The target was a type II toxin-antitoxin system PemK/MazF family toxin from a Solirubrobacterales bacterium.

Target sequence: MIHRGGVYEAELPGAGPHPVVVLTREEAIPVLNSVTIALVTSTRRGHPAEVRLSGEQLDLHDESVINCDDLATVPKRLLGRSRGYLSVGELANLDRALRIALDLG

Starting nanobody binder, numbered sequentially along its chain: QVQLQESGGGLVQPGGSLRLSCAASGLTLGDYDTGWFRQAPGKEREFVAMIRWLGGSTDYADSVKGRFTISRDNGKNTVYLQMDSLKPEDTAVYYCAAFVQLLHRPVSSNPIISWGQGTQVTVSS

This is the structural model for those sequences.
Amino acid sequence: MIHRGGVYEAELPGAGPHPVVVLTREEAIPVLNSVTIALVTSTRRGHPAEVRLSGEQLDLHDESVINCDDLATVPKRLLGRSRGYLSVGELANLDRALRIALDLG
Amino acid sequence: QVQLQESGGGLVQPGGSLRLSCAASGLTLGDYDTGWFRQAPGKEREFVAMIRWLGGSTDYADSVKGRFTISRDNGKNTVYLQMDSLKPEDTAVYYCAAFVQLLHRPVSSNPIISWGQGTQVTVSS
């Protein structure tokens, strides 16, 4: 049960279980073998393609951000435990940050 | 815990061949991009070859194209590097890596890499 805007642990090499945000459009998720994700990092760099997150409800560090410049497409089975979902406001910020990261106007 | 273990290195004459193996435990190699890097004494680690998890497409450094072949056996959870027509310039420690390729990052600067311990390849007359 993977959803766009869901935050999941992913088994990443060199990092172990690591939080990621699913970006793939909701309607495609059940029919694809893979999903596109953005990394969640505790190292904020202050660039416009970052999305600040509320760390408390997602079990994240206080300075956690989604880095929309750090995207990957991974197998769905790489995603494990759900940590929750982005708020409506965070989703709006995500959409804005993705437009910046991908130069979509 | 993730471990990548290289084997198959050794001493070989110029023009010879070696086959490197990288066996993984703690992860399923078919879920990740995998590849080989090398580091000669006094030089930076450089990309050699990779095979992508999605579709199994391959890529090679220009210096090894046509001489080296990467392959993966998902049933054995192992990736291989067949090295033919070896040259003294191929002398290096060869490292296996498993990684998630990030958009807009070169493989060598990708922060999501698990490395093996390395195996020495020496090509000398």
């Amino acid at each position: 049960m993977i959803h766009r805007g869901g935050v999941y642990e992913a088994e990443l090499p060199g990092a172990g279980p690591h939080p990621v945000v699913v970006l793939t459009r909701e309607e495609a998720i059940p029919v694809l073998n893979s999903v596109t994700i953005a990394l969640v990092t505790s190292t904020r760099r202050g660039h416009p393609a970052e999305v600040r997150l509320s760390g408390e409800q997602l079990d994240l560090h206080d300075e956690s951000v989604i880095n929309c410049d750090d995207l990957a497409t991974v197998p769905k089975r790489l995603l494990g435990r759900s940590r929750g979902y982005l708020s409506v406001g965070e989703l709006a910020n995500l959409d804005r940050a993705l437009r910046i990261a991908l130069d979509l106007g | 815990q993730v471990q990548l273990q290289e084997s198959g290195g050794g001493l070989v004459q110029p023009g010879g061949s070696l086959r490197l193996s990288c066996a993984a435990s703690g992860l399923t190699l078919g879920d990740y991009d995998t590849g080989w890097f090398r580091q000669a004494p006094g030089k930076e680690r450089e990309f050699v070859a990779m095979i992508r998890w999605l579709g199994g497409s391959t890529d090679y450094a220009d210096s090894v194209k046509g001489r080296f072949t990467i392959s993966r056996d998902n049933g054995k959870n192992t990736v291989y590097l067949q090295m033919d027509s070896l040259k003294p310039e191929d002398t290096a420690v060869y490292y296996c890596a498993a990684f998630v390729q990030l958009l807009h990052r070169p493989v060598s600067s990708n922060p999501i890499i698990s490395w093996g311990q390395g195996t020495q390849v020496t090509v000398s007359s």

All structures and binding outcomes here were computational predictions, and none was measured.

## Step 1: F99G

F99, in the binder's CDR3 loop, only grazed the target's P13. When F99G was introduced into the starting design, predicted binding was greatly weakened. The variant had no reliable pose on the target. So light a contact hardly explained the loss; the ring may have supported the loop, which glycine would leave more flexible.

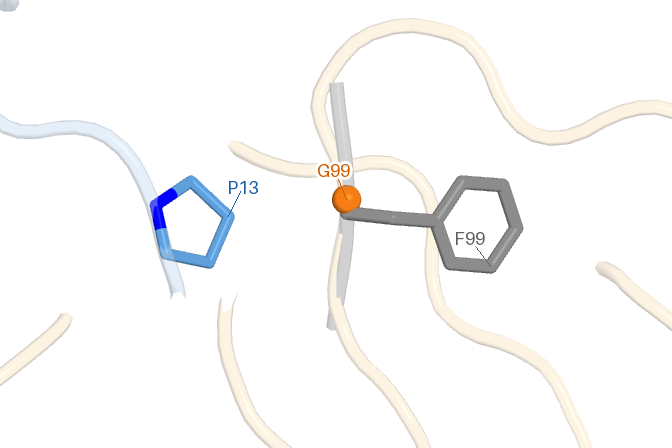
F99G overlaid on the earlier pose near P13, with the old side chain gray, the new one orange and target residues blue. Each close-up shows one of several predicted models, with close polar atoms joined by dashes; the text goes by what most predictions agree on, which may be fewer bonds.

## Step 2: W53V and R105D

The binder's W53, in CDR2, lay against the target's S34, V74 and P75 and hydrogen-bonded to the T73 backbone. R105, in CDR3, formed a salt bridge with the target's D70. After W53V and R105D, the binder was predicted to bind far more loosely, and its position became uncertain. Valine lacked tryptophan's broad surface and hydrogen-bond donor, while aspartate would repel D70. Either could have been responsible.

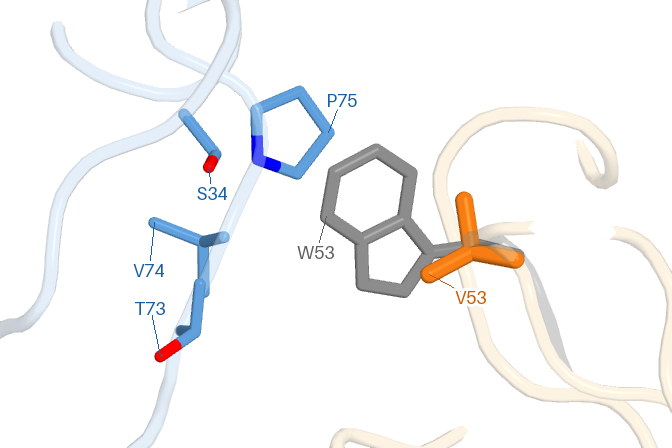
W53V overlaid on the earlier pose, with target S34, T73, V74 and P75.

## Step 3: R105N

R105N alone replaced the arginine paired with the target's D70. Predicted binding suffered badly, and no dependable pose emerged. Asparagine is polar but shorter and uncharged, so the result suggested that this position needed arginine's reach, its positive charge or both.

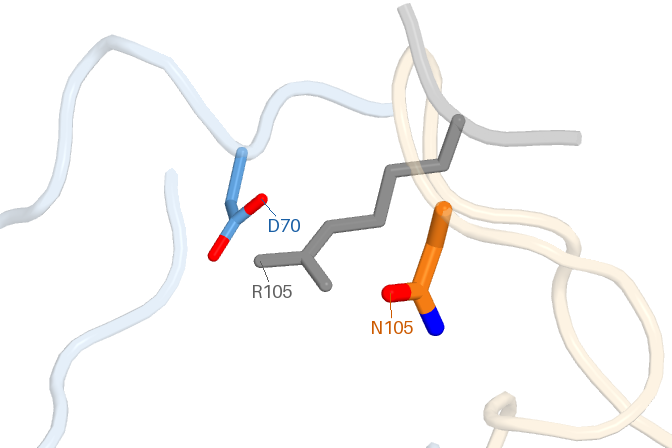
R105N beside target D70.

## Step 4: Y32A, Q101R and L103F

The binder's Y32, in CDR1, hydrogen-bonded to the target's E11 backbone and rested on P13 and L78. In CDR3, Q101 brushed the target's L71 and A72, while L103 met L71 through both packing and a backbone-to-backbone hydrogen bond.

The triple variant's predicted affinity was far lower than that of the best design so far. It could not be placed with confidence. Losing the tyrosine's ring and hydroxyl was a plausible cause, but so was crowding from the two larger CDR3 residues.

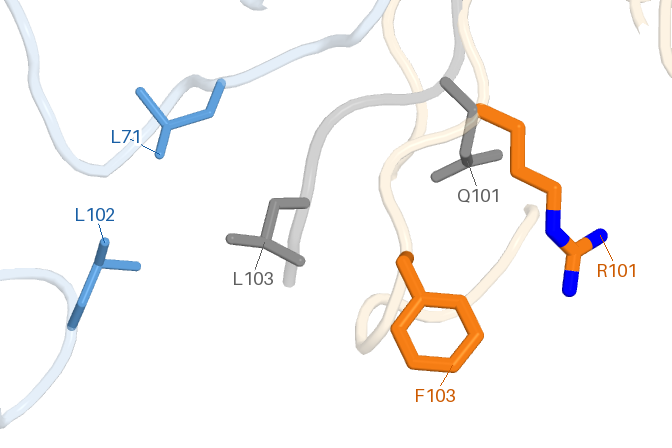
L103F and Q101R overlaid on the earlier pose, with target L71 and L102.

## Step 5: V100K

The binder's V100, in CDR3, sat against the target's P13 and V74. When V100K was introduced, modelled binding was sharply weakened, leaving no trustworthy pose. Lysine probably suited this nonpolar patch poorly, because burying a charge without a partner costs its favorable interactions with water.

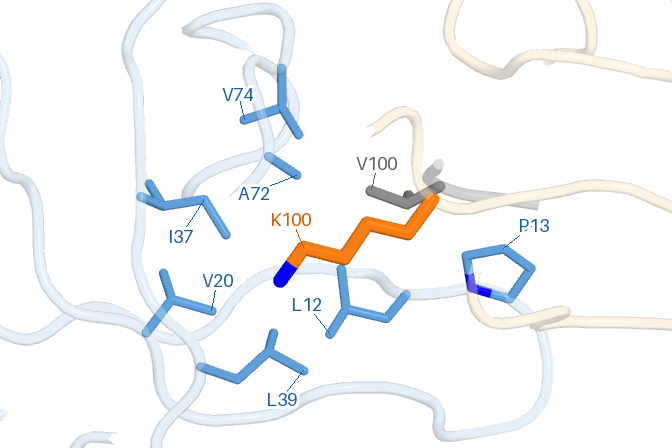
V100K overlaid on the earlier pose, with target residues including L12, P13, L39 and V74.

## Step 6: V100N

V100N put a neutral amide in place of the same valine, next to the target's P13 and V74. After this mutation, the binder was expected to bind much more loosely, again without a settled pose. Asparagine is close to valine in size, so the two results together pointed to polarity as the problem.

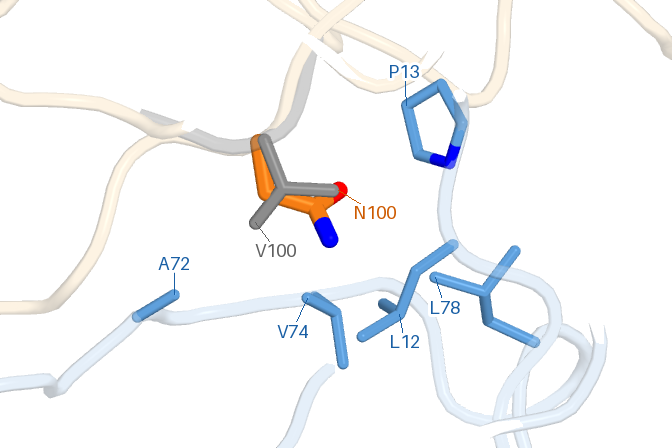
V100N overlaid on the earlier pose, with target L12, P13, A72, V74 and L78.

## Step 7: D31Y

The binder's D31, in CDR1, touched the target's P75 and R77 and formed a salt bridge with the latter. With D31Y, predicted binding suffered heavily, and the binder's placement was unresolved. Tyrosine removed the negative charge that complemented R77 and may also have been too bulky.

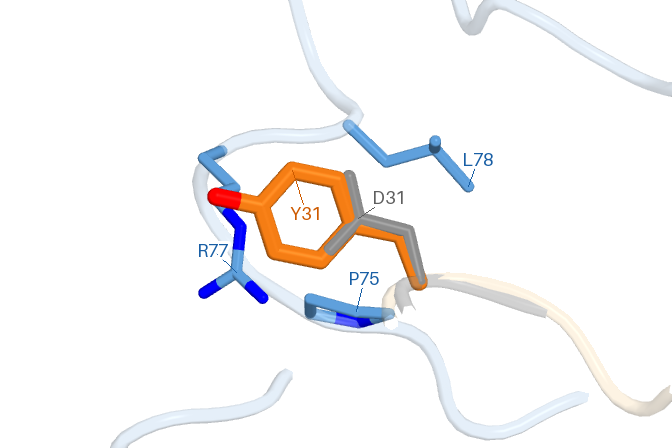
D31Y overlaid on the earlier pose, with target P75, R77 and L78.

## Step 8: V100F and H104F

These mutations changed the binder's V100, against the target's P13 and V74, and H104, a CDR3 residue with no consistent target contact. The variant's predicted affinity was higher, and it became the best design so far.

F100 kept both valine contacts and also reached the target's L12, P75 and L78. F104 settled against the target's D69 and L102. Elsewhere, the binder's I113 gained a backbone-to-backbone hydrogen bond with the target's P13, while I112 lost its packing there. Greater nonpolar coverage probably helped, though neither ring could be credited separately.

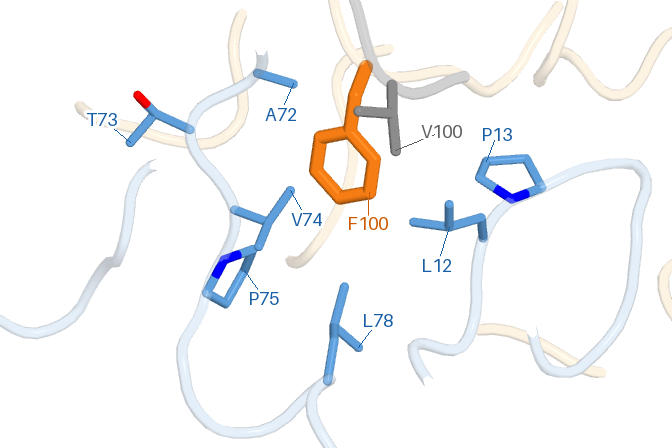
V100F among target residues including L12, P13, V74, P75 and L78.

## Step 9: I112L

The binder's I112, in CDR3, now contacted the target's L12 and L39. When I112L was introduced, predicted binding improved, and the mutation was carried forward with F100 and F104.

Leucine kept the same two partners. The binder's S114 traded packing on the target's P13 for a hydrogen bond to the G14 backbone, while I113 lost its bond to P13 and D31 its contact with the target's L78. These exchanges did not clearly explain the gain. Leucine branches farther from the backbone than isoleucine and may have let the loop sit more comfortably.

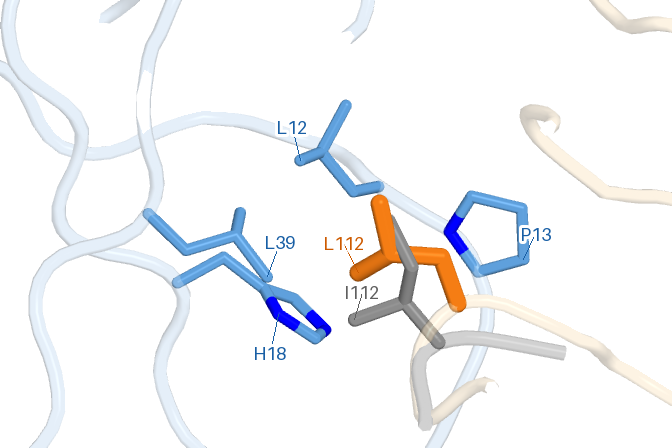
I112L with target L12, P13, H18 and L39.

## Step 10: Y32K, F100H and L103E

The binder's Y32 engaged the target's E11, P13 and L78, F100 covered the patch around P13 and V74, and L103 held L71. After Y32K, F100H and L103E, the binder was predicted to bind far more loosely than the best design so far. No convincing pose remained. All three mutations brought charge or polarity to largely nonpolar contacts, a plausible shared reason.

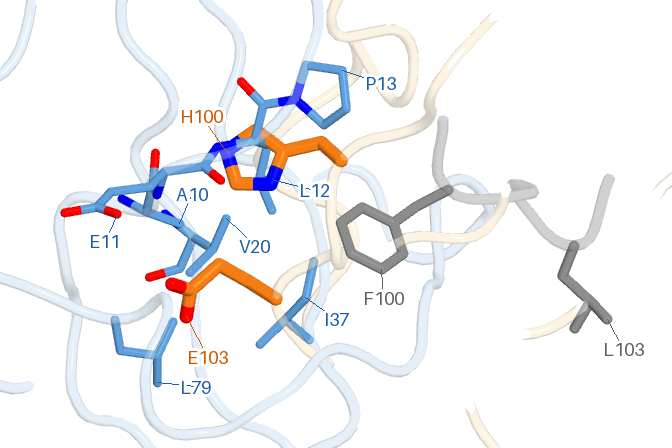
F100H and L103E overlaid on the earlier pose, with target residues including E11, L12, P13 and I37.

## Step 11: F100V, F104G and P111K

The binder's F100 spanned the target's L12, P13, V74, P75 and L78, and F104 touched the target's D69 and L102. P111, also in CDR3, lightly met P13, G14, H18 and L39 on the target.

With all three changed, predicted binding suffered greatly, and the pose was indeterminate. Valine had been tolerated in the starting design, so suspicion fell more on adding glycine and removing proline, both of which could loosen CDR3, or on the new lysine's charge.

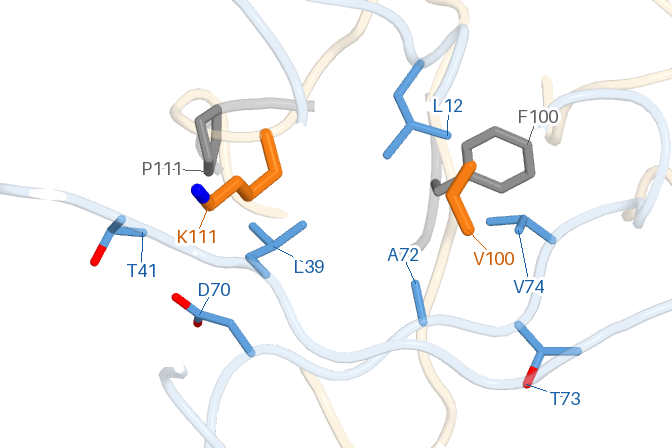
F100V and P111K overlaid on the earlier pose, with target residues including L12, L39, D70 and V74.

## Step 12: F104L, L112D and S114G

The binder's F104 lay on the target's D69 and L102, L112 packed with L12 and L39, and S114 bonded to the G14 backbone. This variant's predicted affinity was much lower, with no reliable placement. Aspartate between two target leucines seemed the clearest mismatch, although the lost ring and serine hydroxyl could also have mattered.

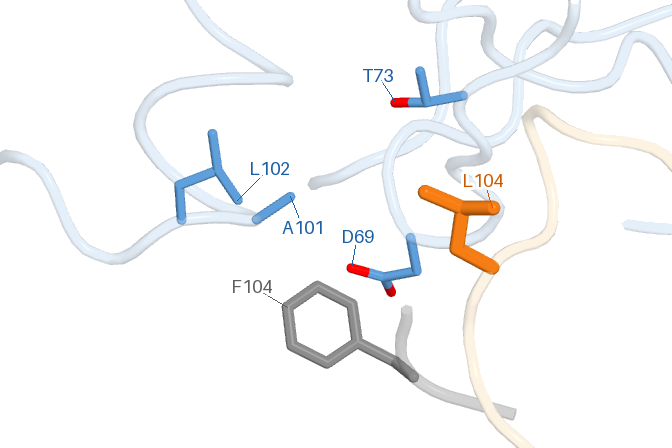
F104L overlaid on the earlier pose, with target D69, T73, A101 and L102.

## Step 13: W53S and F100V

The binder's W53 and F100 both touched the target's V74 and P75, and W53 also bonded to the T73 backbone. When W53S and F100V were introduced, modelled binding was severely weakened and the pose became uncertain. Given the earlier tolerance of V100, losing tryptophan was the likelier cause, though shrinking both residues may have compounded the damage.

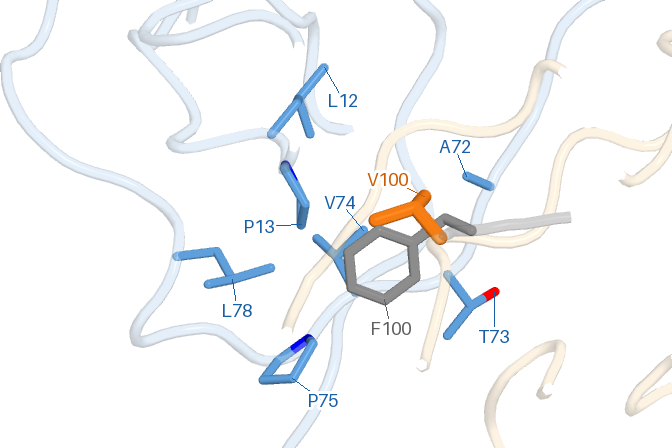
F100V with target residues including L12, P13, V74, P75 and L78.

## Step 14: L54F and I113N

The binder's L54, in CDR2, had no lasting target contact, and I113 skimmed the target's P13 and G14. After L54F and I113N, the binder was predicted to bind more loosely, so neither was kept.

F54 barely reached the target's N33, and N113 remained lightly against P13 and G14. The binder's L27, D31 and F100 gained contacts with the target's P13, L78 and A72, respectively. However, W53 lost its bond to T73, and both W53 and F100 lost V74. That shift away from an established patch may have outweighed the additions.

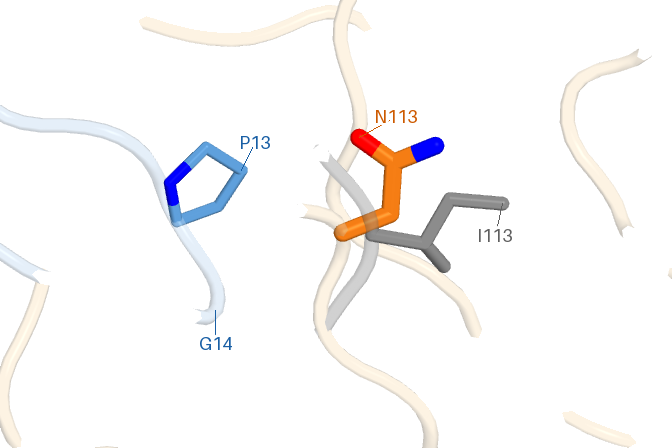
I113N beside target P13 and G14.

## Step 15: F99W and L112F

The binder's F99 grazed the target's P13, while L112 nestled against L12 and L39. With both enlarged, predicted binding suffered greatly.

W99 still only grazed P13, whereas F112 kept both partners and added the target's A15 and H18. The contacts alone did not explain the drop. Either larger ring might have strained the loop, a reminder that touching more residues need not mean fitting better.

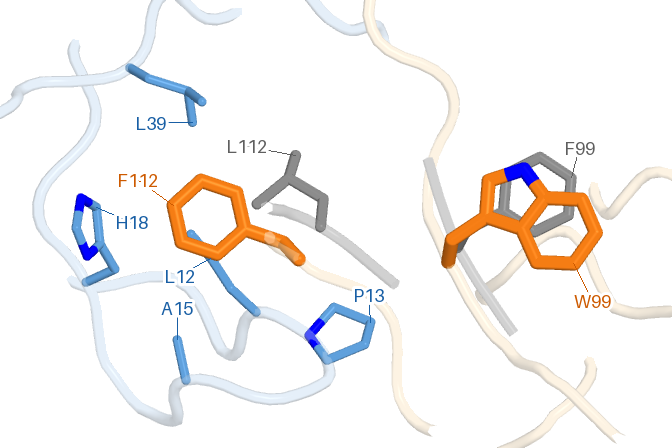
L112F and F99W with target L12, P13, A15, H18 and L39.

## Step 16: P106S

The binder's P106, in CDR3, made no steady contact with the target. Predicted affinity with P106S was similar to that of the best design so far, which was retained. Serine also stayed clear of the target, although the binder's D31 regained contact with the target's L78. The loop apparently did not need this proline.

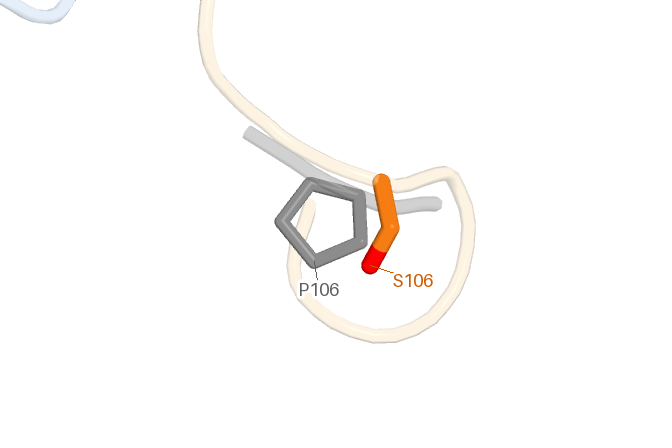
P106S, with no target residue close enough to draw.

## Step 17: F100V, P106S and V107I

The binder's F100 covered the target's L12, P13, V74, P75 and L78, while P106 and V107 in CDR3 had no stable target contacts. When the three mutations were introduced, predicted binding improved, and all were carried forward.

V100 touched just P13 and V74, and neither S106 nor I107 engaged the target. The binder's D31 gained packing on the target's R77, and I113 recovered its backbone bond with P13. An indirect adjustment of the loop may have helped, but no mutation could take sole credit. Evidently F100 was dispensable in this setting.

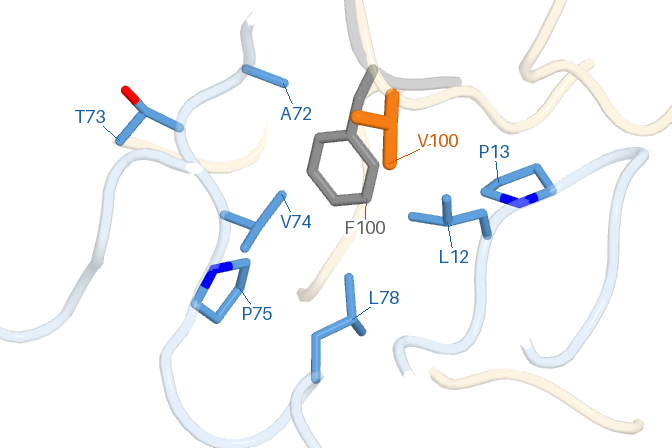
F100V among target residues including L12, P13, V74, P75 and L78.

## Step 18: L112P

The binder's L112 still rested on the target's L12 and L39. After L112P, the binder was expected to bind far more loosely and had no dependable pose. Proline probably both shortened the nonpolar reach and distorted the backbone leading into I113 and S114, which hydrogen-bonded to the target.

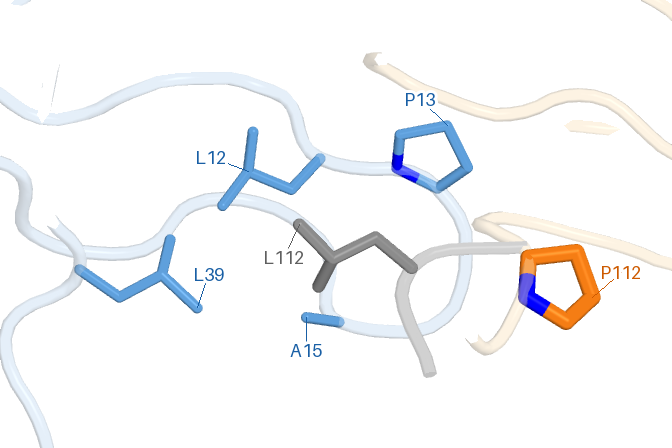
L112P overlaid on the earlier pose, with target L12, P13, A15 and L39.

## The resulting design

The best design overall came from step 17 and differed from the start by H104F, P106S, V107I and I112L. It was predicted to bind far better than the starting nanobody, with a confidently modelled interface.

Final sequence: QVQLQESGGGLVQPGGSLRLSCAASGLTLGDYDTGWFRQAPGKEREFVAMIRWLGGSTDYADSVKGRFTISRDNGKNTVYLQMDSLKPEDTAVYYCAAFVQLLFRSISSNPLISWGQGTQVTVSS

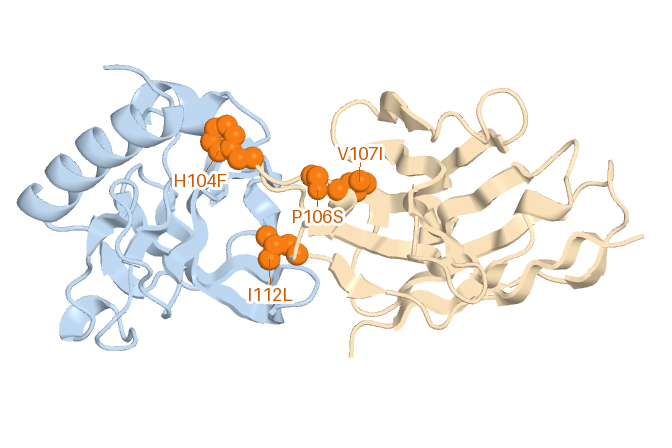
The final complex, with the target pale blue, the binder pale orange and side chains that differ from the start as orange spheres.

## What the predictions favored

The predictions favored nonpolar contacts held in place by two salt bridges: binder D31 with target R77, and binder R105 with target D70. Binder position 100 suited valine or phenylalanine against the target's P13 and V74. Position 112 suited a medium-sized aliphatic residue, preferably leucine, against the target's L12 and L39.

The favored binder also kept Y32 at the target's E11 backbone, P13 and L78, and W53 at T73, V74 and P75. Its L102 met the target's L39 and D70, L103 met L71, and F104 met D69 and the target's own L102. Its I113 and S114 bonded to the target's backbone at P13 and G14. These positions were changed only in combinations or not at all, so their individual importance was less certain.

The predictions argued against breaking either salt bridge, placing polar residues at binder position 100, putting proline at 112, or replacing F99 with glycine. More tentatively, they disfavored shrinking W53, placing charges on the nonpolar contacts, and enlarging 99 and 112 together.